A threonine on one helix of the target, the cytoplasmic chaperone TorD from Psychrobacter, stands out in this site: two different light-chain residues of the starting antibody Fv hydrogen-bond to it. All structures and outcomes described here come from computation, and none has been measured.

Target sequence, possibly a single domain of the protein: MREIDKLLSPLEALQKAVETAGGQTELAKSIDPNQEKLKQQNIWNWLNRDKKTSAKWVVKVSQATGVSCHELRPDIFPEPANDPSNQQDLA

Starting Fv: VH: QVQLVESGGGLVQPGRSLRLSCAASGFTLSDYNMHWVRQVPGKGLEWVSGIIAISGYTVYADFVKGRFTIARDNAKNSLFLQMNSLRAEDTALYYCAKDAPVDSYGNRGMDVWGQGTTVTVSS VL: AIQMTQSPSSLSASVGDRVTITCRTSQTVYNQLNWYQQKPGKAPKLLIYDASRLQSGVPSRFSGSGYGTDFTLTISSLQPEDFATYFCQQKFSNPRAFGQGTKVEIK

In silico complex, binder last:
């Protein structure tokens, strides 16, 4: 492959995560079903104010939606050197 | 070594219930997003339901919403599908499937499937 | 739900042929399109993920391309073990959706 895959911006990756979950409320519930620590308003702020996923929540957004940490926050999660044996070193 | 084995299928009359089971071995089921996918004879594959690993949150296709319930029992390392109010159109081979781990490019897809269990809904 | 249409529904080909299968989606799925192979009596097997990336252990004669709504699976030189049914699957949104399948048969 001589051209890189088209990369989403951090905002586009977050929009994909929201769409995958079925909406902002559904994303919040997919991570925190009782919405005690993560609410729809937090996700609204990420979309409209921050234009990116919160660093605190990025791993859980990734786990719930299948959108990678690299796509969501490339500034924090650089692309790995290895192919499919990627290591996830965040808990 | 990583394996999924479905059971609980059979012949059942419309309006009745069945409970499908999926036993996982070689991995901890609760670490991965899990799915039920069915295959209608002579047609393609249909996604039925999923469960989110980190939260246990459940999602359903519209055609089963309110009738089917996905659940997991972490102590038994097993996934279940409770199917109520069964209809003839629910006749299919039902697969249990595991998502691949999320890597730097995201969720690769369902990388481990069982062999399926057949549900036949007929008068 | 995102509608998925594969073409053709079936095809006959000889060993060594180049085979092309297409998948069209009703709205953009970006690169979130997978290809699965299924042989009779067996579960589906992941071949291609993210439109163009080969799953581990998949021969290099398989390739995928596309972005948005139009996607292609290509087998550059068909082998006897490649006679199977192929499904595209979008993973962009719930509910997930599969194409109706393309059966590749020996000529």
């Amino acid at each position: 492959m001589r051209e890189i895959d088209k990369l989403l911006s951090p905002l586009e990756a977050l929009q994909k995560a929201v769409e995958t979950a079925g909406g902002q409320t559904e994303l919040a519930k997919s991570i925190d079903p009782n919405q005690e620590k993560l609410k729809q308003q937090n996700i609204w702020n990420w979309l409209n104010r921050d234009k990116k996923t919160s660093a605190k929540w990025v791993v859980k957004v990734s786990q719930a939606t299948g959108v990678s940490c690299h796509e969501l926050r490339p500034d924090i999660f650089p692309e790995p050197a290895n192919d499919p044996s990627n290591q996830q070193d965040l808990a | 070594q990583v394996q999924l084995v479905e059971s609980g299928g059979g012949l059942v009359q419309p309006g009745r219930s069945l409970r499908l089971s999926c036993a996982a071995s070689g991995f901890t089921l609760s670490d991965y997003n899990m799915h039920w996918v069915r295959q209608v004879p002579g047609k393609g594959l249909e996604w039925v339901s999923g469960i989110i690993a980190i939260s246990g949150y459940t999602v359903y296709a519209d055609f089963v919403k309110g009738r089917f319930t996905i659940a997991r029992d972490n102590a038994k390392n097993s996934l279940f599908l409770q199917m109520n109010s069964l209809r003839a159109e629910d006749t299919a081979l039902y697969y249990c499937a595991k998502d691949a781990p999320v890597d730097s490019y995201g969720n690769r897809g369902m990388d481990v499937w069982g062999q399926g269990t057949t549900v036949t809904v007929s008068s | 739900a995102i509608q998925m249409t594969q073409s053709p529904s079936s095809l006959s080909a000889s060993v060594g042929d180049r085979v092309t299968i297409t998948c069209r989606t009703s709205q953009t799925v970006y690169n979130q399109l997978n290809w699965y192979q299924q042989k009779p009596g067996k579960a589906p097997k992941l071949l291609i993920y993210d439109a163009s990336r080969l799953q581990s252990g998949v021969p290099s004669r398989f390739s995928g391309s596309g972005y948005g709504t139009d996607f292609t699976l290509t087998i550059s030189s068909l082998q006897p073990e490649d006679f199977a049914t192929y499904f595209c699957q979008q993973k962009f949104s719930n509910p997930r959706a599969f194409g109706q399948g393309t059966k590749v048969e020996i000529k």

Binder residues carry the prefix H: for the heavy chain or L: for the light chain, and target residues carry none. Numbering is sequential along each chain and follows no antibody scheme.

The threonine is T20, and its partners are L:F92 and L:N94. The light chain also covers nearby K16 and E19. CDR-H2 lies across the stretch from E26 to P33 and the helix bearing K60, Q63 and A64, while CDR-H3 reaches G66, S68, E79 and P80. Each mutant is built on the current lead and compared with it, beginning with the starting Fv.

Should H:R108L be made, recognition of the target is predicted to deteriorate sharply. H:R108 sits in CDR-H3 and has no lasting contact with the target, yet with leucine there the Fv cannot be placed reliably. The contacts do not explain this, although the arginine may help shape the loop. The starting Fv remains the current lead.

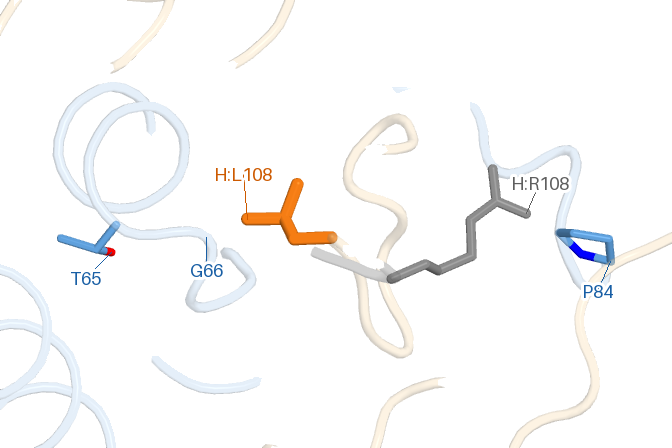
H:R108L laid onto the earlier design's pose, with the old side chain in gray, the new one in orange and target residues T65, G66 and P84 in blue. Dashes in these pictures mark polar contacts in a single prediction; the description keeps to bonds found in a majority of the models.

Next to the current lead, the L:F92N mutant is predicted to bind the target far worse. L:F92, in CDR-L3, rests against K16 and E19 and hydrogen-bonds to T20 through its backbone. The mutant has no dependable binding pose, so its contacts cannot be read. In this background, giving up the ring's packing may be more than the interface can absorb. The change is dropped.

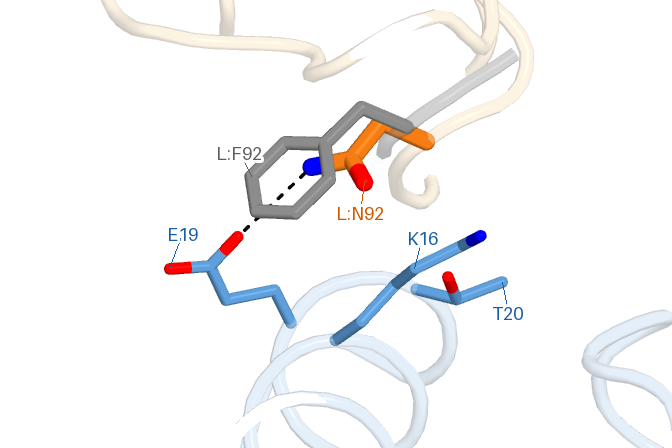
L:F92N with target residues K16, E19 and T20.

For L:P95R, predicted affinity improves over the current lead. Neither proline nor arginine at this CDR-L3 position holds a contact with the target, but the Fv shifts. H:I52 now meets S30, H:V102 meets Q63 and L:Y30 meets K16. The hydrogen bonds from H:N33 to the Q63 backbone and from H:Y105 to E79 disappear, as does the packing of H:N107 against G66. The benefit appears indirect, perhaps because removing proline's backbone constraint lets the loop settle differently. This mutant becomes the current lead.

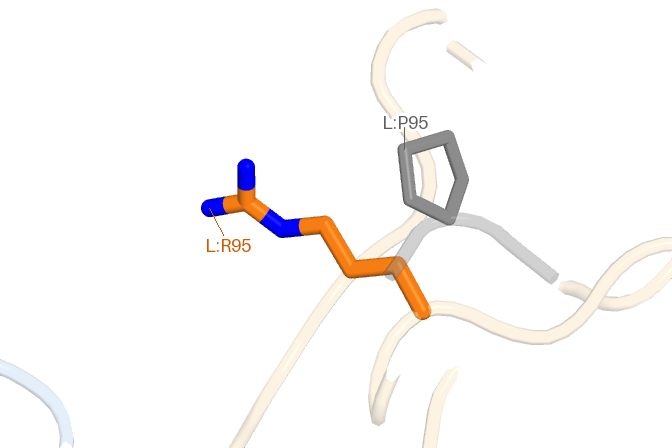
L:P95R, with no target residue near enough to be drawn.

L:N94P is expected to weaken the complex with the target greatly. In the current lead, L:N94 of CDR-L3 lies against T20, shares a backbone-to-backbone hydrogen bond with it, and also bonds to the backbone of A64. With proline, no trustworthy pose emerges. Proline has neither a backbone NH nor a polar side chain, so it probably cannot maintain this bridge between two target helices. The asparagine stays.

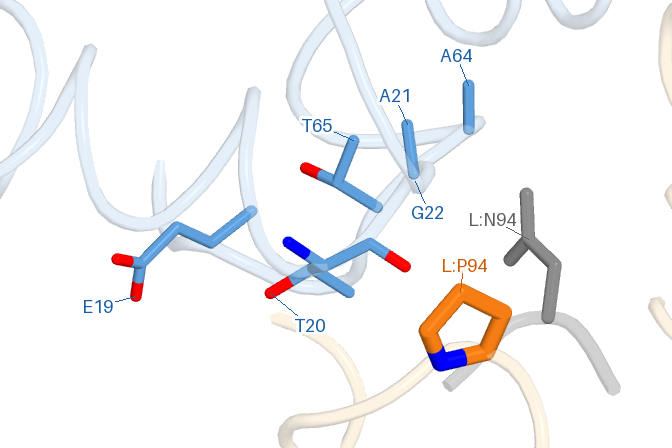
L:N94P with target residues E19 to G22, A64 and T65.

Against the current lead, L:F92L gives weaker predicted binding. Leucine keeps the backbone hydrogen bond to T20 but loses the ring's contacts with K16 and E19, and H:V102 comes away from Q63. A likely reading is that leucine is too short to cover these charged side chains and has no polar group to offer them in exchange. The change is not kept.

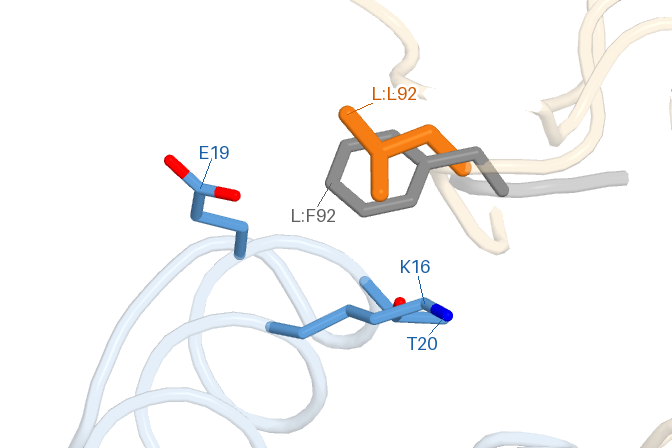
L:F92L beside target residues K16, E19 and T20.

Should L:N94R be made, recognition of the target is expected to deteriorate. Arginine still bonds to the A64 backbone, and it adds a contact with A21 and a hydrogen bond to S30, but both links to T20 go. The Fv moves, separating H:I52 from S30 and H:Y57 from P33. The long side chain seems to find new partners at the expense of more valuable ones. The current lead stands.

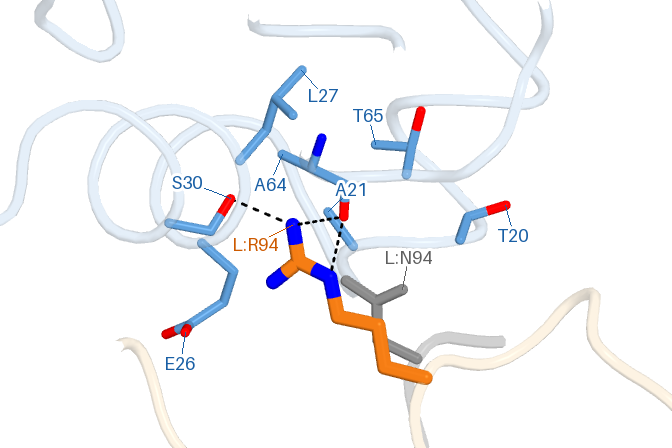
L:N94R among target residues including T20, A21, S30 and A64.

Next to the current lead, which now carries L:P95R, the L:F92N mutant is predicted to bind the target better. Asparagine keeps the backbone bond to T20 and replaces the ring's packing with a hydrogen bond to E19, while L:Q32 gains contact with K16. An amide is a natural partner for a glutamate, which may be why it succeeds where leucine does not. The same change is strongly unfavorable in the starting Fv, and the two backgrounds differ only by L:P95R, so its value depends on that neighbor in the loop. L:F92N is carried forward.

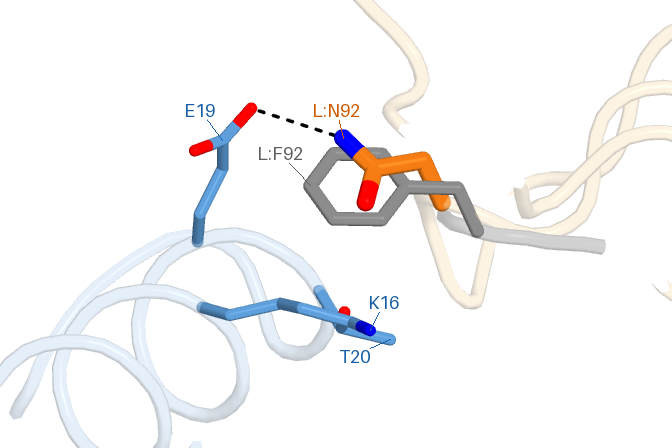
L:F92N alongside target residues K16, E19 and T20.

For L:Q32R, computed affinity improves over the current lead. Glutamine at this CDR-L1 position only leans on K16. Arginine keeps that contact and adds hydrogen bonds to T20 and the T65 backbone. As the pose adjusts, L:Y30 gains contact with target residue L8, and H:Y57 loses its packing against E26. The new positive charge lies close to that of K16, but the two bonds, which tie together separate helices, apparently outweigh the repulsion. This mutant becomes the current lead.

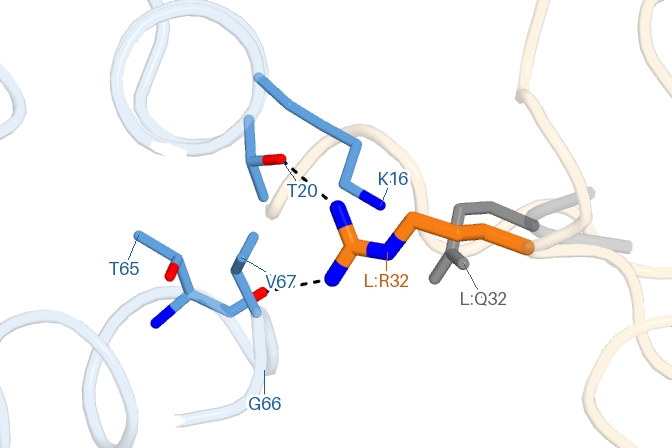
L:Q32R with target residues K16, T20, T65, G66 and V67.

L:R53A is expected to leave the strength of the complex about unchanged. The pose shifts, but neither arginine nor alanine at this CDR-L2 position engages the target consistently, which fits a side chain that contributes little. The current lead keeps L:R53.

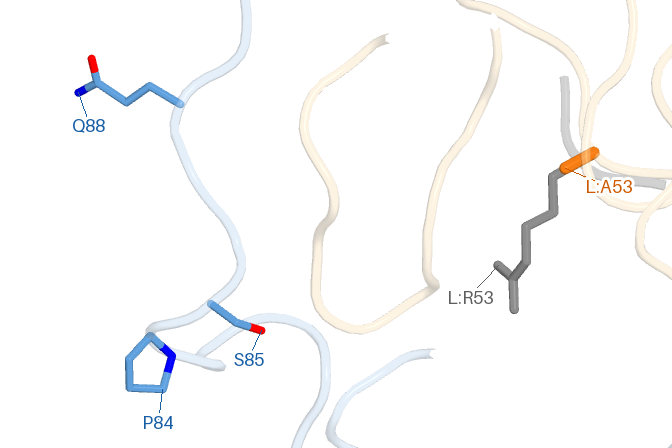
L:R53A with target residues P84, S85 and Q88.

Against the current lead, with its two further changes since proline last occupied this position, L:N94P gives weaker predicted binding. This time there is a pose to read, though a shifted one. Proline touches A21 and G22 and makes none of the asparagine's bonds to T20 and A64. L:N92 also loses its backbone bond to T20, and L:Y30 leaves target residue L8. In return, L:N31 bonds to K16, L:Y30 packs against E19, H:N107 packs against G66, and the charge of L:R32 no longer crowds K16. These gains seem not to repay the lost hydrogen bonds, and the change is dropped.

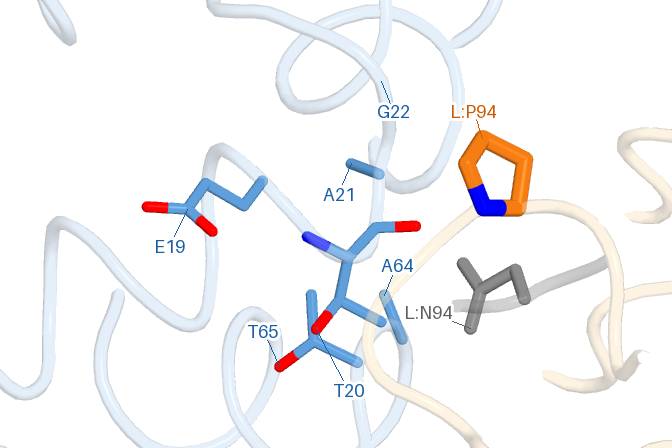
L:N94P beside target residues E19 to G22, A64 and T65.

Should H:S55E be made, recognition of the target is predicted to deteriorate. H:S55, in CDR-H2, hydrogen-bonds to the S30 backbone and fits against I31 and P33. Glutamate retains only the P33 contact. H:I54 trades I31 for A64, H:V102 trades Q63 for G66, and L:Y30 loses target residue L8. Glutamate is probably too long for this spot, and its carboxylate cannot donate a hydrogen bond to a backbone carbonyl. The serine stays.

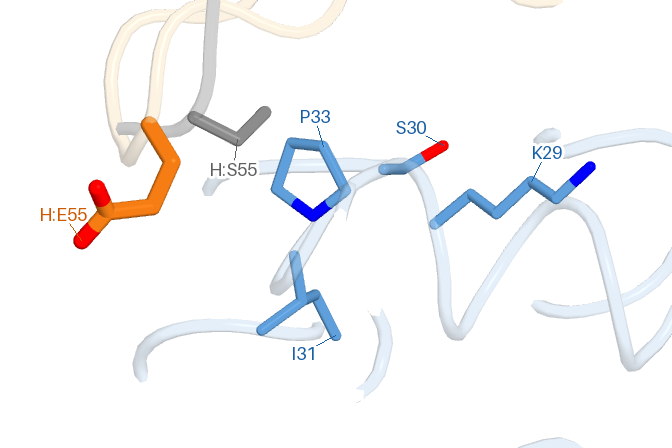
H:S55E with target residues K29, S30, I31 and P33.

Next to the current lead, the L:Y30F mutant is predicted to bind the target about equally well. The CDR-L1 tyrosine touches target residues L8 and K16 and hydrogen-bonds to E19. Phenylalanine keeps only K16, and in the shifted pose L:R53 reaches R2. The hydroxyl's bond therefore looks dispensable, or is offset by the new contact. The current lead is unchanged.

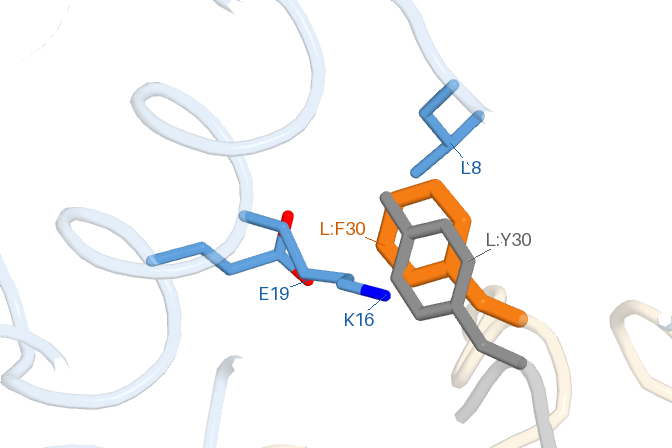
L:Y30F with target residues L8, K16 and E19.

For L:R32H, predicted affinity declines steeply from the current lead. Histidine stays against K16, hydrogen-bonds to it and removes the close pairing of like charges. However, the bonds to T20 and the T65 backbone are lost, presumably because the shorter side chain cannot reach. This suggests that spanning the two helices matters much more than suiting K16. L:R32 is retained.

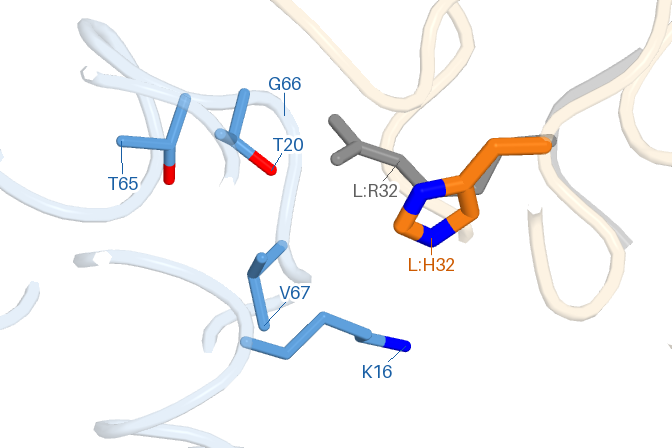
L:R32H with target residues K16, T20, T65, G66 and V67.

H:Y57F is expected to leave the complex about as strong as before. This CDR-H2 ring continues to lie against K29 and S30, while the hydrogen bond to E26 and the contact with P33 are lost. The ring's packing seems to be the useful part, and a surface hydroxyl may do about as well bonding to water. The current lead keeps its tyrosine.

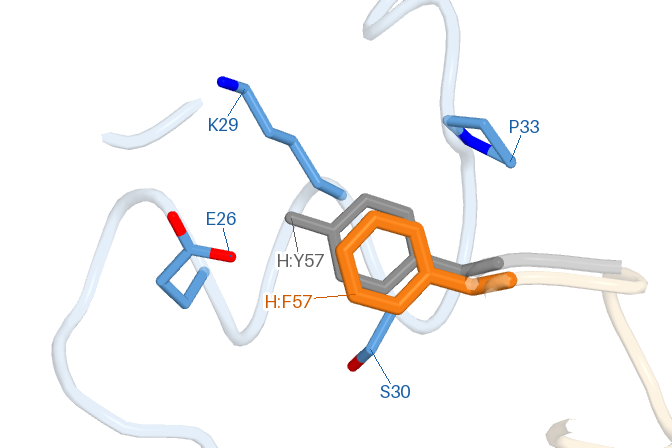
H:Y57F with target residues E26, K29, S30 and P33.

Against the current lead, H:S55N gives weaker modelled binding. Asparagine still touches P33, but it bonds to the backbone of I31 in place of S30 and gives up the serine's packing against I31. H:I54 gains A64, whereas H:I52 loses S30, H:Y57 loses P33 and H:V102 loses Q63. As with glutamate, a larger side chain appears to unseat the loop, even when it can donate a hydrogen bond. The change is not kept.

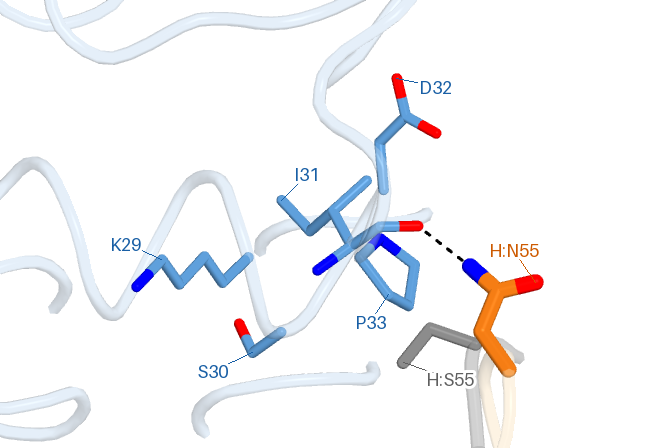
H:S55N with target residues K29 to P33.

Should H:I52T be made, recognition of the target is predicted to deteriorate sharply. H:I52, in CDR-H2, touches both S30 and A64, and the threonine mutant cannot be positioned on the target with any certainty. Threonine is also branched but is smaller and polar, so nonpolar bulk between the two helices is plausibly what is missed. The isoleucine stays.

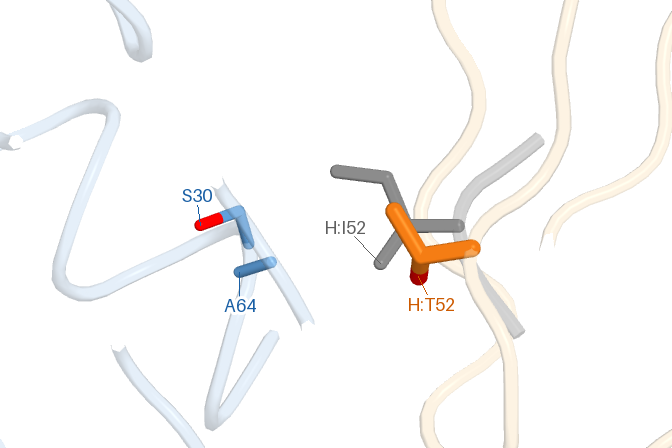
H:I52T with target residues S30 and A64.

The best design overall carries L:P95R, L:F92N and L:Q32R, with the heavy chain unchanged. It is predicted to bind far better than the starting Fv, and its interface is modelled with confidence.

Final Fv: VH: QVQLVESGGGLVQPGRSLRLSCAASGFTLSDYNMHWVRQVPGKGLEWVSGIIAISGYTVYADFVKGRFTIARDNAKNSLFLQMNSLRAEDTALYYCAKDAPVDSYGNRGMDVWGQGTTVTVSS VL: AIQMTQSPSSLSASVGDRVTITCRTSQTVYNRLNWYQQKPGKAPKLLIYDASRLQSGVPSRFSGSGYGTDFTLTISSLQPEDFATYFCQQKNSNRRAFGQGTKVEIK

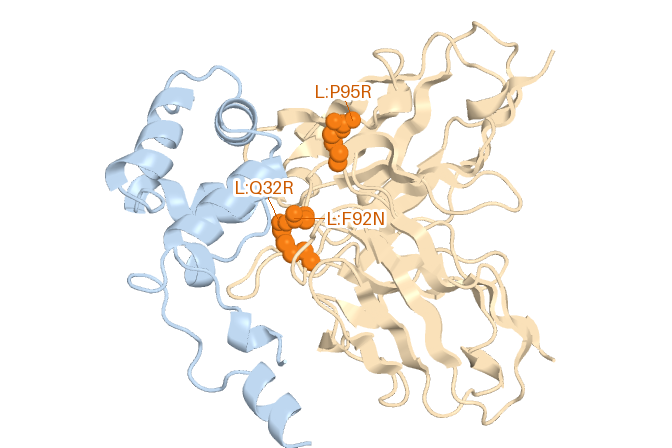
The whole final complex, with the target in pale blue, the binder in pale orange and the side chains that differ from the start as orange spheres.

The predictions favor a binder that links T20 to the backbone at A64 and T65 through hydrogen bonds. That calls for a long donor at L:32, where arginine does best despite nearby K16, and for asparagine at L:94. At L:92 they favor an asparagine that bonds to E19, but only with L:P95R in place, so a change that fails once can merit another look after its loop is altered.

On the heavy chain, they favor a close CDR-H2 fit around S30: nonpolar isoleucine at H:52, small serine at H:55, and either tyrosine or phenylalanine at H:57. H:I54, H:V102, H:Y105 and H:N107 also contact the target, though no mutant tests them. The hydroxyls of L:Y30 and H:Y57 and the long side chain of L:R53 each appear optional. The changes to avoid are histidine at L:32, leucine at L:92, proline or arginine at L:94, the larger glutamate or asparagine at H:55, threonine at H:52, and leucine at H:108, even though the arginine there makes no lasting contact with the target.